A protein surface crowded with arginine and lysine poses a chemical problem: a binder must make up for the water it strips from those charges while fitting the nonpolar groups between them. This site, on a rhodanese-like domain-containing protein from Lacticaseibacillus, was such a surface, with a basic helix flanked by loops and strands.

Target sequence: MTRRYKQYGGEIDGAQFEETMRKAQVIDLRESRDFHKSHVMGARNVPYSQFKEKIVGLRKDLPIYMYDMTGAVSLRAARRFQKAGFTQIYWLKNGFDQWSGKTKSDRH

Starting nanobody (VHH) sequence: QVQLQESGGGLVQAGGSLRLSCAASGTTVSKNGMGWYRQAPGKERELVAGILELGLTAYADSVKGRFTISRDNAKNTVYLQMNSLKPEDTAVYYCAVDPDDDDDDDPYKMYWGQGTQVTVSS

In silico complex, binder last:
Amino acid sequence: MTRRYKQYGGEIDGAQFEETMRKAQVIDLRESRDFHKSHVMGARNVPYSQFKEKIVGLRKDLPIYMYDMTGAVSLRAARRFQKAGFTQIYWLKNGFDQWSGKTKSDRH
Amino acid sequence: QVQLQESGGGLVQAGGSLRLSCAASGTTVSKNGMGWYRQAPGKERELVAGILELGLTAYADSVKGRFTISRDNAKNTVYLQMNSLKPEDTAVYYCAVDPDDDDDDDPYKMYWGQGTQVTVSS
């Protein structure tokens, strides 16, 4: 990949996502029920169904590392982040369904 | 009114190639998110390839390295070049527009073509 993709972002695999995510805003695009059951350690829930409302508090000067269940809406979410002024947008290849890194569960 | 017309599907032997075309009217392909989706019987419709306004592309893992999305802005047309086809690529392929209009009541809203059948025999 050329340096031009860094200005907009792109798809990254699970190993790269896990290795570099600590300096990014990790975004879970799934619905809250799926998020609370299990999510990437350190993720914030921004359901794609509520995208406009839920992105208001995110920092535009920090990278977005996002995922959904399978990758199905990631490109569409990337487009919406870009239109909202975010410039470093990365998403997890194959989504949470194939994530093998650290996870957290919100037991209540 | 957005209209999308797919063409180029058909029957092909495994290992073969097809090029799908999606002619658009009522929308400009260079000013919207455009995508190819597919649906096999009994399965959910899934993204195969997408292309954004600025040229960023994304691919399903199962087709990466074999399929290429592109567009011709002068013809207002989006293409899907499908190489090294496998029986598991058998599906109806749909062209889609992600409109992202100012009336954002449904972020899942898409405009769809009628679909074109791709059948890959072993």
């Amino acid at each position: 990949m050329t340096r031009r993709y860094k200005q907009y972002g792109g798809e990254i695999d699970g190993a790269q996502f896990e290795e570099t995510m600590r300096k990014a805003q990790v975004i879970d695009l799934r619905e809250s029920r799926d998020f609370h059951k299990s999510h990437v350690m350190g993720a914030r829930n921004v359901p794609y169904s509520q995208f406009k409302e839920k992105i208001v508090g995110l920092r535009k000067d920090l990278p977005i590392y996002m995922y959904d269940m399978t990758g199905a809406v990631s490109l569409r979410a990337a487009r919406r982040f870009q239109k909202a002024g975010f410039t470093q947008i990365y998403w997890l290849k194959n989504g949470f369904d194939q994530w093998s890194g650290k996870t957290k569960s919100d037991r209540h | 009114q957005v209209q999308l017309q797919e063409s180029g599907g058909g029957l092909v032997q495994a290992g073969g190639s097809l090029r799908l075309s999606c002619a658009a009217s009522g929308t400009t392909v260079s000013k919207n998110g455009m995508g190819w989706y597919r649906q096999a019987p009994g399965k959910e419709r899934e993204l195969v390839a997408g292309i954004l306004e600025l040229g960023l592309t994304a691919y399903a893992d199962s087709v990466k390295g074999r399929f290429t999305i592109s567009r011709d802005n002068a013809k207002n047309t989006v293409y899907l070049q499908m190489n090294s086809l496998k029986p598991e690529d058998t599906a109806v392929y749909y062209c889609a527009v992600d409109p992202d209009d100012d009336d954002d009541d449904d972020p899942y809203k898409m405009y769809w073509g009628q679909g074109t059948q791709v059948t890959v025999s072993s």

Every structure and binding effect described here was computed, not measured. Residues are numbered sequentially along each chain, not by an antibody scheme. Each candidate was made from the best design so far, called the parent, and compared with it.

## Candidate 1: P107->R

The CDR3 edit P107->R sharply reduced predicted binding. Proline had rested against the target's Y48 and S49, with backbone hydrogen bonds to Y48 and R76. The candidate could not be placed reliably, perhaps because arginine brought positive charge to an already basic surface.

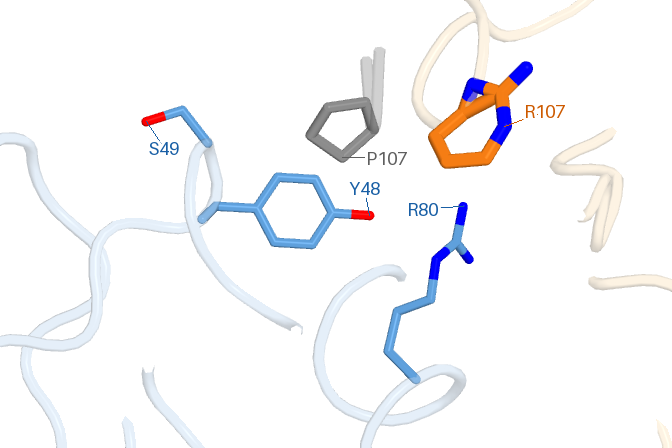
P107->R beside target Y48, S49 and R80, with the old side chain gray, the new one orange and target residues blue. Dashes in these pictures mark polar contacts in a single prediction; some don't hold up in repeat predictions, and the text doesn't count them.

## Candidate 2: L56->F and D100->R

With L56->F in CDR2 and D100->R in CDR3, predicted affinity fell steeply. L56 had touched target W91, while D100 had formed salt bridges with target R80 and K83. No dependable complex emerged. Charge reversal was a plausible cause, though the bulkier phenylalanine may have contributed.

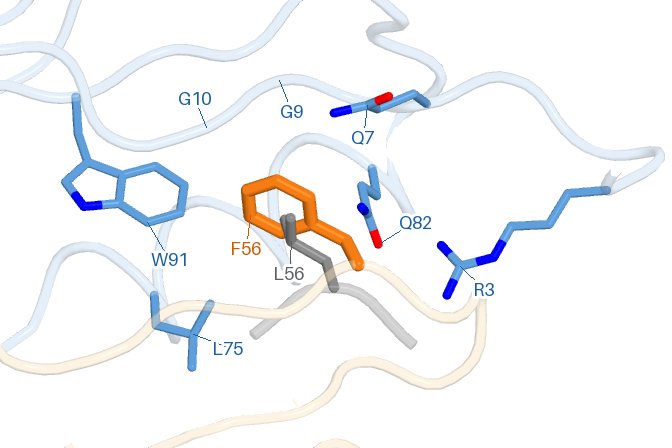
L56->F with target residues including G9, L75 and W91.

## Candidate 3: E53->Q and M110->W

Combining E53->Q in CDR2 with M110->W in CDR3 was computed to be highly unfavorable. E53 had paired with target R79, and M110 had lain against target R76. The new binding geometry was uncertain. Glutamine lacks the charge for a salt bridge and tryptophan needs extra room, so either could have been responsible.

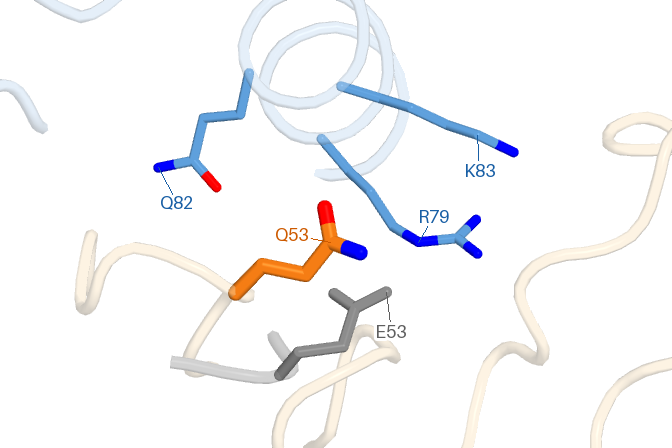
E53->Q near target R79, Q82 and K83.

## Candidate 4: G33->E and D104->A

Computed binding went far down after G33->E in CDR1 and D104->A in CDR3. G33 had only grazed target R79, and D104 had no consistent partner. These contacts did not explain the loss, and the candidate had no reliable pose. Glycine's small size may have mattered.

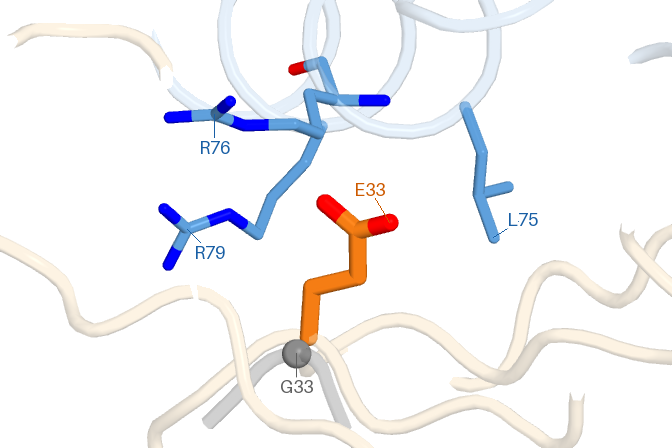
G33->E near target L75, R76 and R79.

## Candidate 5: D98->M

Predicted binding was reduced by D98->M in CDR3. Aspartate had formed salt bridges with target R76, R79 and R80. Methionine kept the backbone hydrogen bond to R79 and leaned on target L75 and R76, while nonpolar contacts shifted elsewhere. The new packing apparently could not replace a negative charge among the arginines.

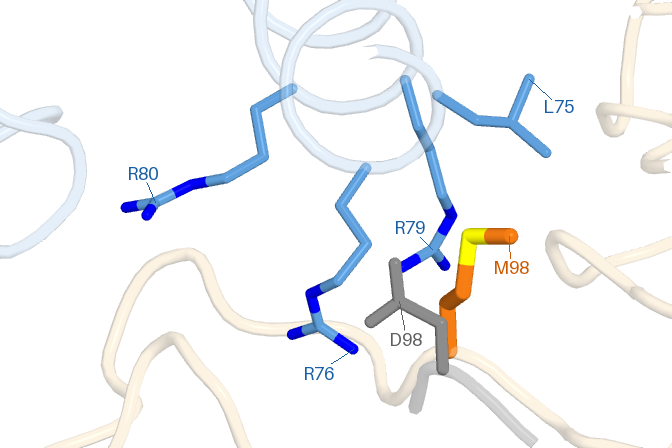
D98->M among target L75, R76, R79 and R80.

## Candidate 6: L52->F and P99->R

The pair L52->F in CDR2 and P99->R in CDR3 lowered predicted affinity. L52 had sat against target L75 and R79, and P99 had brushed R79. With no trustworthy model of the complex, crowding by the ring and repulsion of the added arginine both remained possible. The starting design was still the parent.

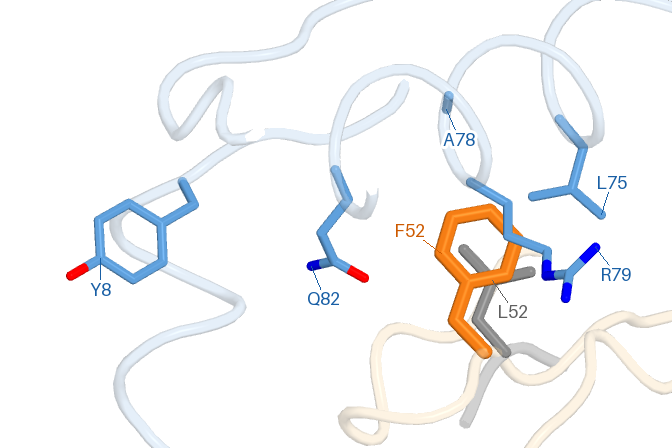
L52->F with target residues including L75, A78 and R79.

## Candidate 7: Y108->F

Y108->F in CDR3 improved predicted binding, and this candidate became the parent. Both rings lay against target Y48 and S49, and the backbone hydrogen bond to target R76 persisted, so the contacts did not explain the gain. One possibility is that tyrosine's hydroxyl had been shielded from water without finding a partner.

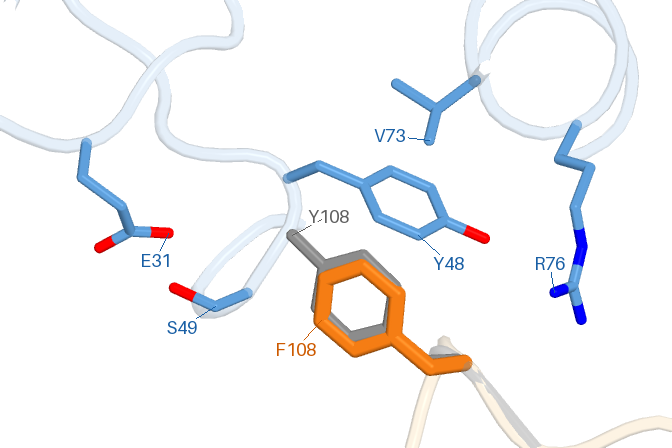
Y108->F with target residues including Y48, S49 and R76.

## Candidate 8: L52->D and L54->D

Predicted affinity fell greatly with L52->D and L54->D in CDR2. In the parent, L52 covered target L75 and R79, and L54 skimmed target Q82. No convincing pose was found. Even beside a basic helix, a carboxylate is probably a poor substitute where leucine meets nonpolar surface.

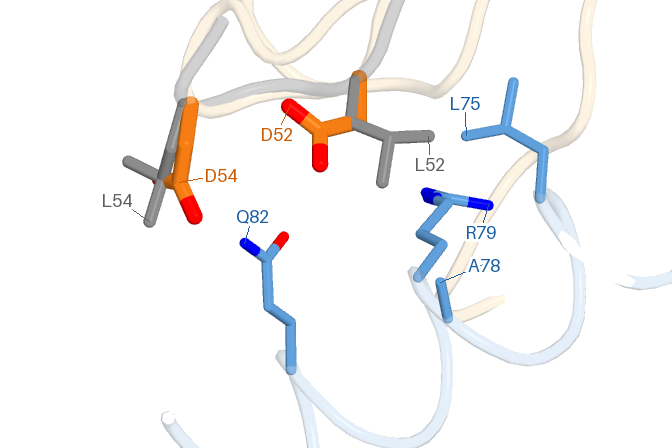
L52->D and L54->D overlaid on the parent's pose, near target L75, A78, R79 and Q82.

## Candidate 9: L54->Y and L56->N

The CDR2 edits L54->Y and L56->N were computed to be strongly unfavorable. Tyrosine made fuller contact with target Q82, but asparagine lay against target Y5 and Y8, whereas leucine had met W91. Losing that hydrophobic contact may have outweighed the additions, although neither edit was tested alone.

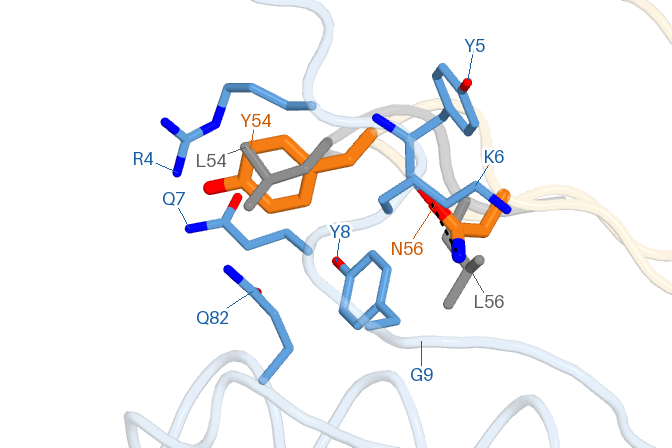
L56->N and L54->Y with target residues including Y5, Y8 and Q82.

## Candidate 10: Y59->W and D100->E

Y59->W in CDR2, together with D100->E in CDR3, sent computed binding sharply down. Y59 had scarcely reached target E11, while D100 had paired with target K83. The candidate's placement was unresolved. Since charge was preserved, the larger ring or the longer acid may have fitted poorly.

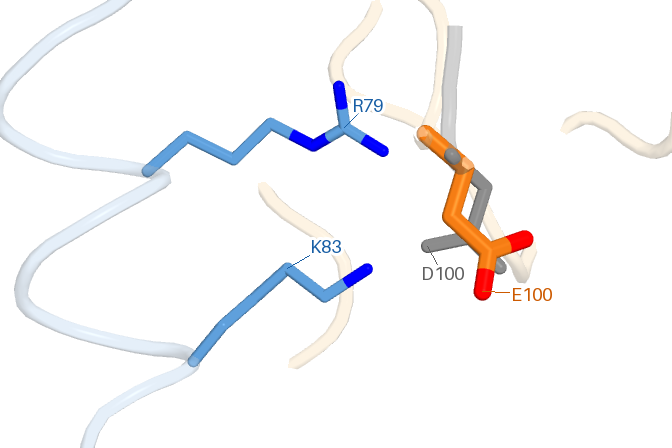
D100->E near target R79 and K83.

## Candidate 11: I51->V and L52->I

With I51->V and L52->I in CDR2, predicted affinity rose, and both edits were carried forward. Binder position 51 stayed in marginal contact with target L75. I52 retained leucine's contacts with target L75 and R79 and added A78, while binder L56 gained target G9. The differently branched side chain may have suited the helix better, but its effect could not be separated from valine's.

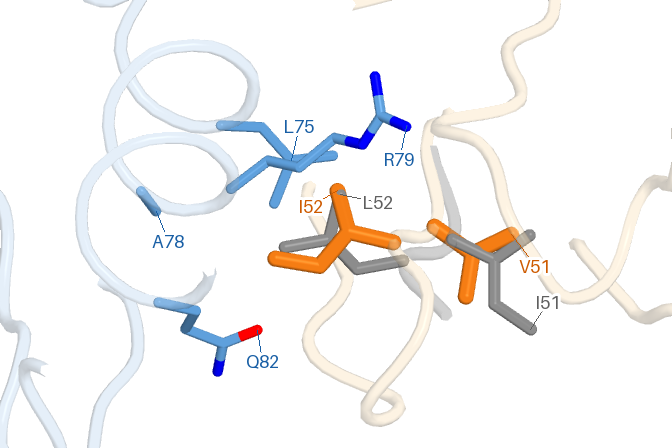
L52->I and I51->V beside target L75, A78, R79 and Q82.

## Candidate 12: E53->L and D98->V

Predicted binding was greatly reduced by E53->L in CDR2 and D98->V in CDR3. Both acids had formed salt bridges with target R79, and D98 also with R76 and R80. No reliable complex was obtained. As with D98->M, nonpolar replacements probably left the arginines short of countercharge.

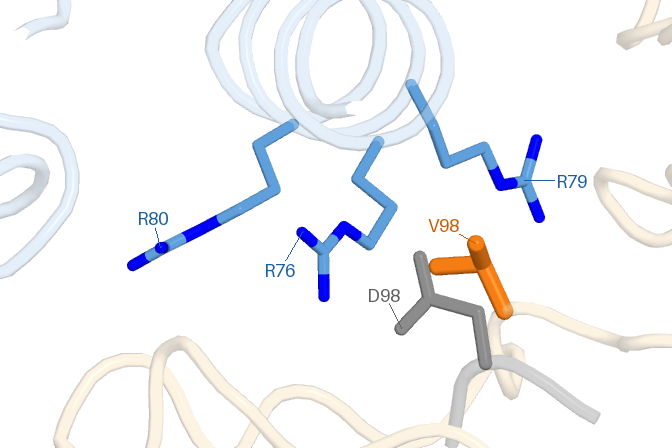
D98->V among target R76, R79 and R80.

## Candidate 13: D101->E and P107->I

The CDR3 edits D101->E and P107->I were computed to be favorable, and both entered the parent. D101 had merely brushed target K52, whereas the longer glutamate formed a salt bridge with target R80. Isoleucine preserved the backbone hydrogen bonds to target Y48 and R76 and still lay against Y48, but exchanged target S49 for F51 and R80. The new ion pair, the new packing or both could have helped.

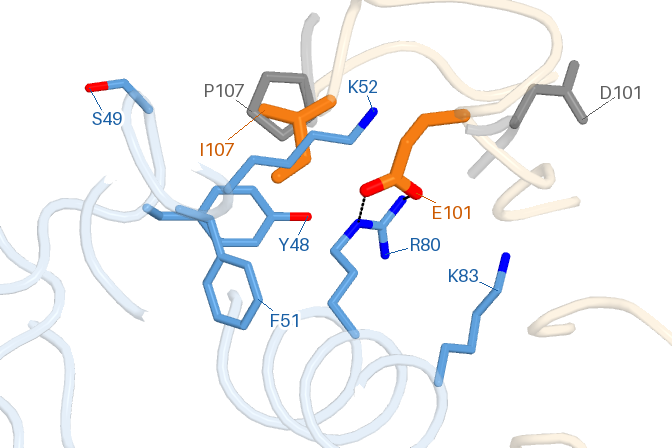
P107->I and D101->E with target residues including Y48, F51, K52 and R80.

## Candidate 14: G33->P and E101->D

G33->P in CDR1 and the reversal E101->D in CDR3 brought a steep fall in predicted affinity. G33 had lightly touched target R79, and E101 had paired with target R80. The pose became uncertain. The shorter acid may have fallen short of R80, or proline may have strained CDR1.

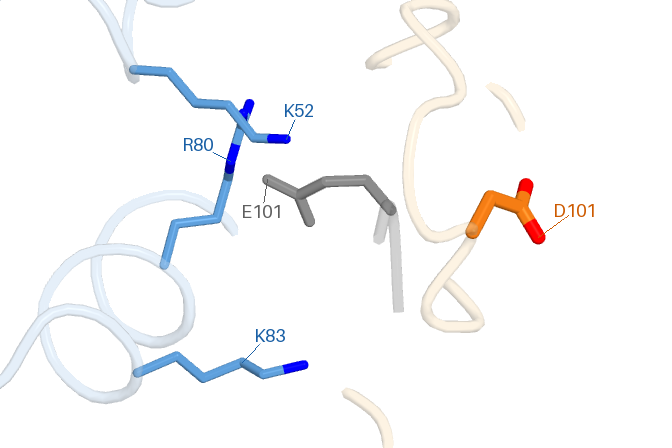
E101->D near target K52, R80 and K83.

## Candidate 15: I52->L and I107->P

Restoring starting residues through I52->L in CDR2 and I107->P in CDR3 drove computed binding far down. Leucine touched the same target residues as isoleucine, while proline gave up target F51 and R80 for S49. Binder L54 also lost its packing against target Q82, and binder D61 its hydrogen bond to target N94, though binder D98 gained packing against target R79. The local changes pointed toward position 107 without isolating it.

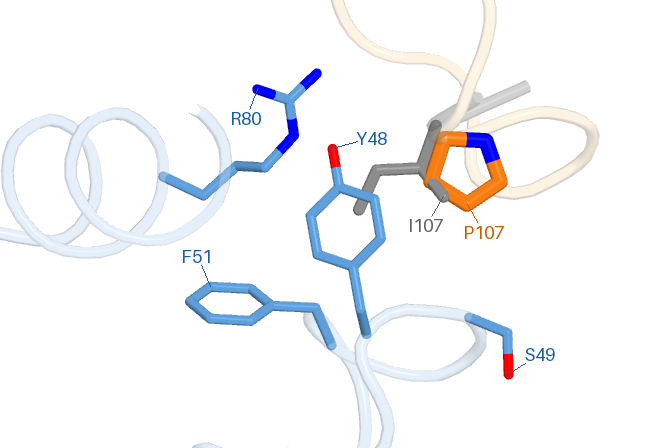
I107->P beside target Y48, S49, F51 and R80.

## Candidate 16: I52->D and I107->L

Together, I52->D in CDR2 and I107->L in CDR3 were computed to be very unfavorable. I52 had covered target L75, A78 and R79, and I107 had met target Y48, F51 and R80. The new contacts could not be established. Charge on a nonpolar patch was the likelier problem, as in candidate 8, so leucine's suitability at 107 remained open.

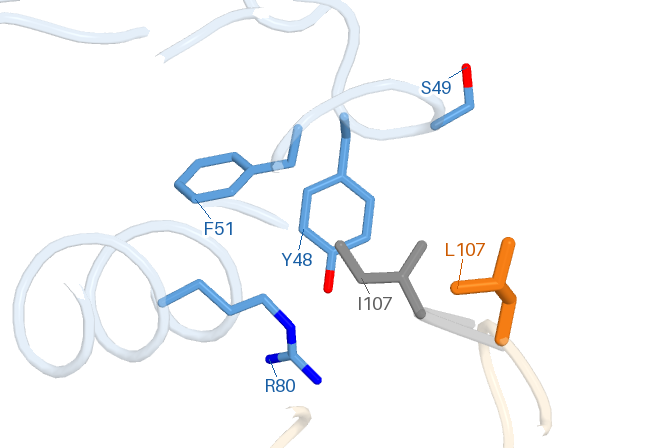
I107->L overlaid on the parent's pose, near target Y48, S49, F51 and R80.

## Candidate 17: F108->E

After F108->E in CDR3, predicted binding was severely reduced. The ring had rested on target Y48 and S49, and the candidate had no dependable pose. Given that phenylalanine had also outperformed tyrosine, this position appeared to prefer a nonpolar side chain.

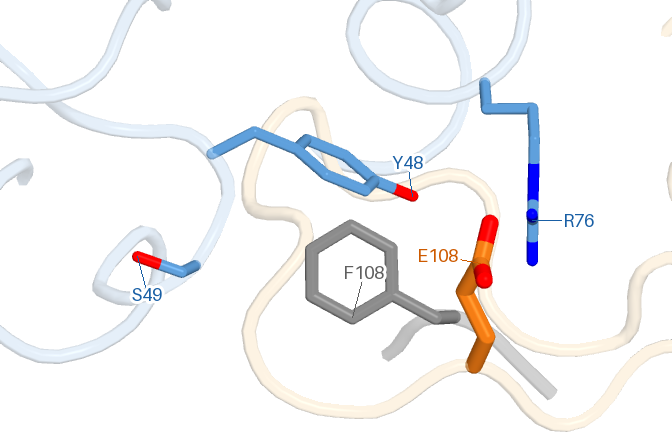
F108->E overlaid on the parent's pose, near target Y48, S49 and R76.

## The final design and what the target wants

Candidate 13 was the best overall, with predicted binding much improved over the start. It carried I51->V, L52->I, D101->E, P107->I and Y108->F, and its interface was modelled with confidence.

Final sequence: QVQLQESGGGLVQAGGSLRLSCAASGTTVSKNGMGWYRQAPGKERELVAGVIELGLTAYADSVKGRFTISRDNAKNTVYLQMNSLKPEDTAVYYCAVDPDEDDDDDIFKMYWGQGTQVTVSS

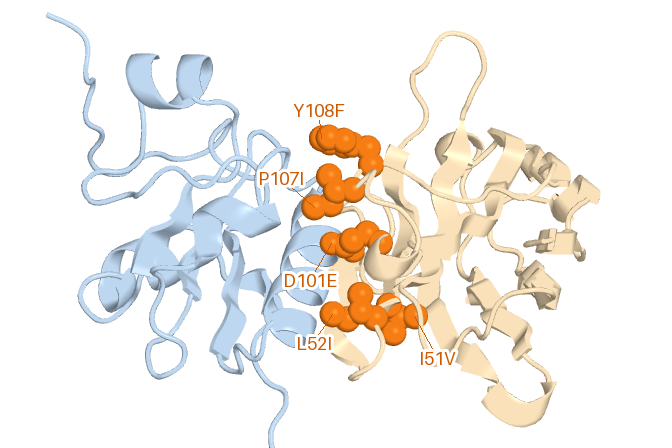
The final complex, with the target pale blue, the binder pale orange and side chains that differ from the start as orange spheres.

The predictions favored acids facing the target's basic helix: binder D98 among R76, R79 and R80, E53 at R79, E101 at R80 and D100 at K83. The evidence was clearest for D98, the only one edited alone. In the framework, binder D61 and K64 paired with target K93 and E11, respectively, but went untested.

Around those charges, the predictions favored closely fitting hydrophobic side chains: binder I52 against target L75, A78 and R79, L56 against target W91, I107 against target Y48, F51 and R80, and F108 against target Y48 and S49. The binder's backbone at positions 107 to 109 also hydrogen-bonded to target R76.

They argued against adding arginine to CDR3, neutralizing the paired acids, or putting acids at hydrophobic positions 52 and 108. Replacing G33 or introducing larger aromatic residues also fared poorly, though always alongside another edit. Overall, the predictions favored small adjustments of shape, reach and polarity that preserved the existing charge pairing.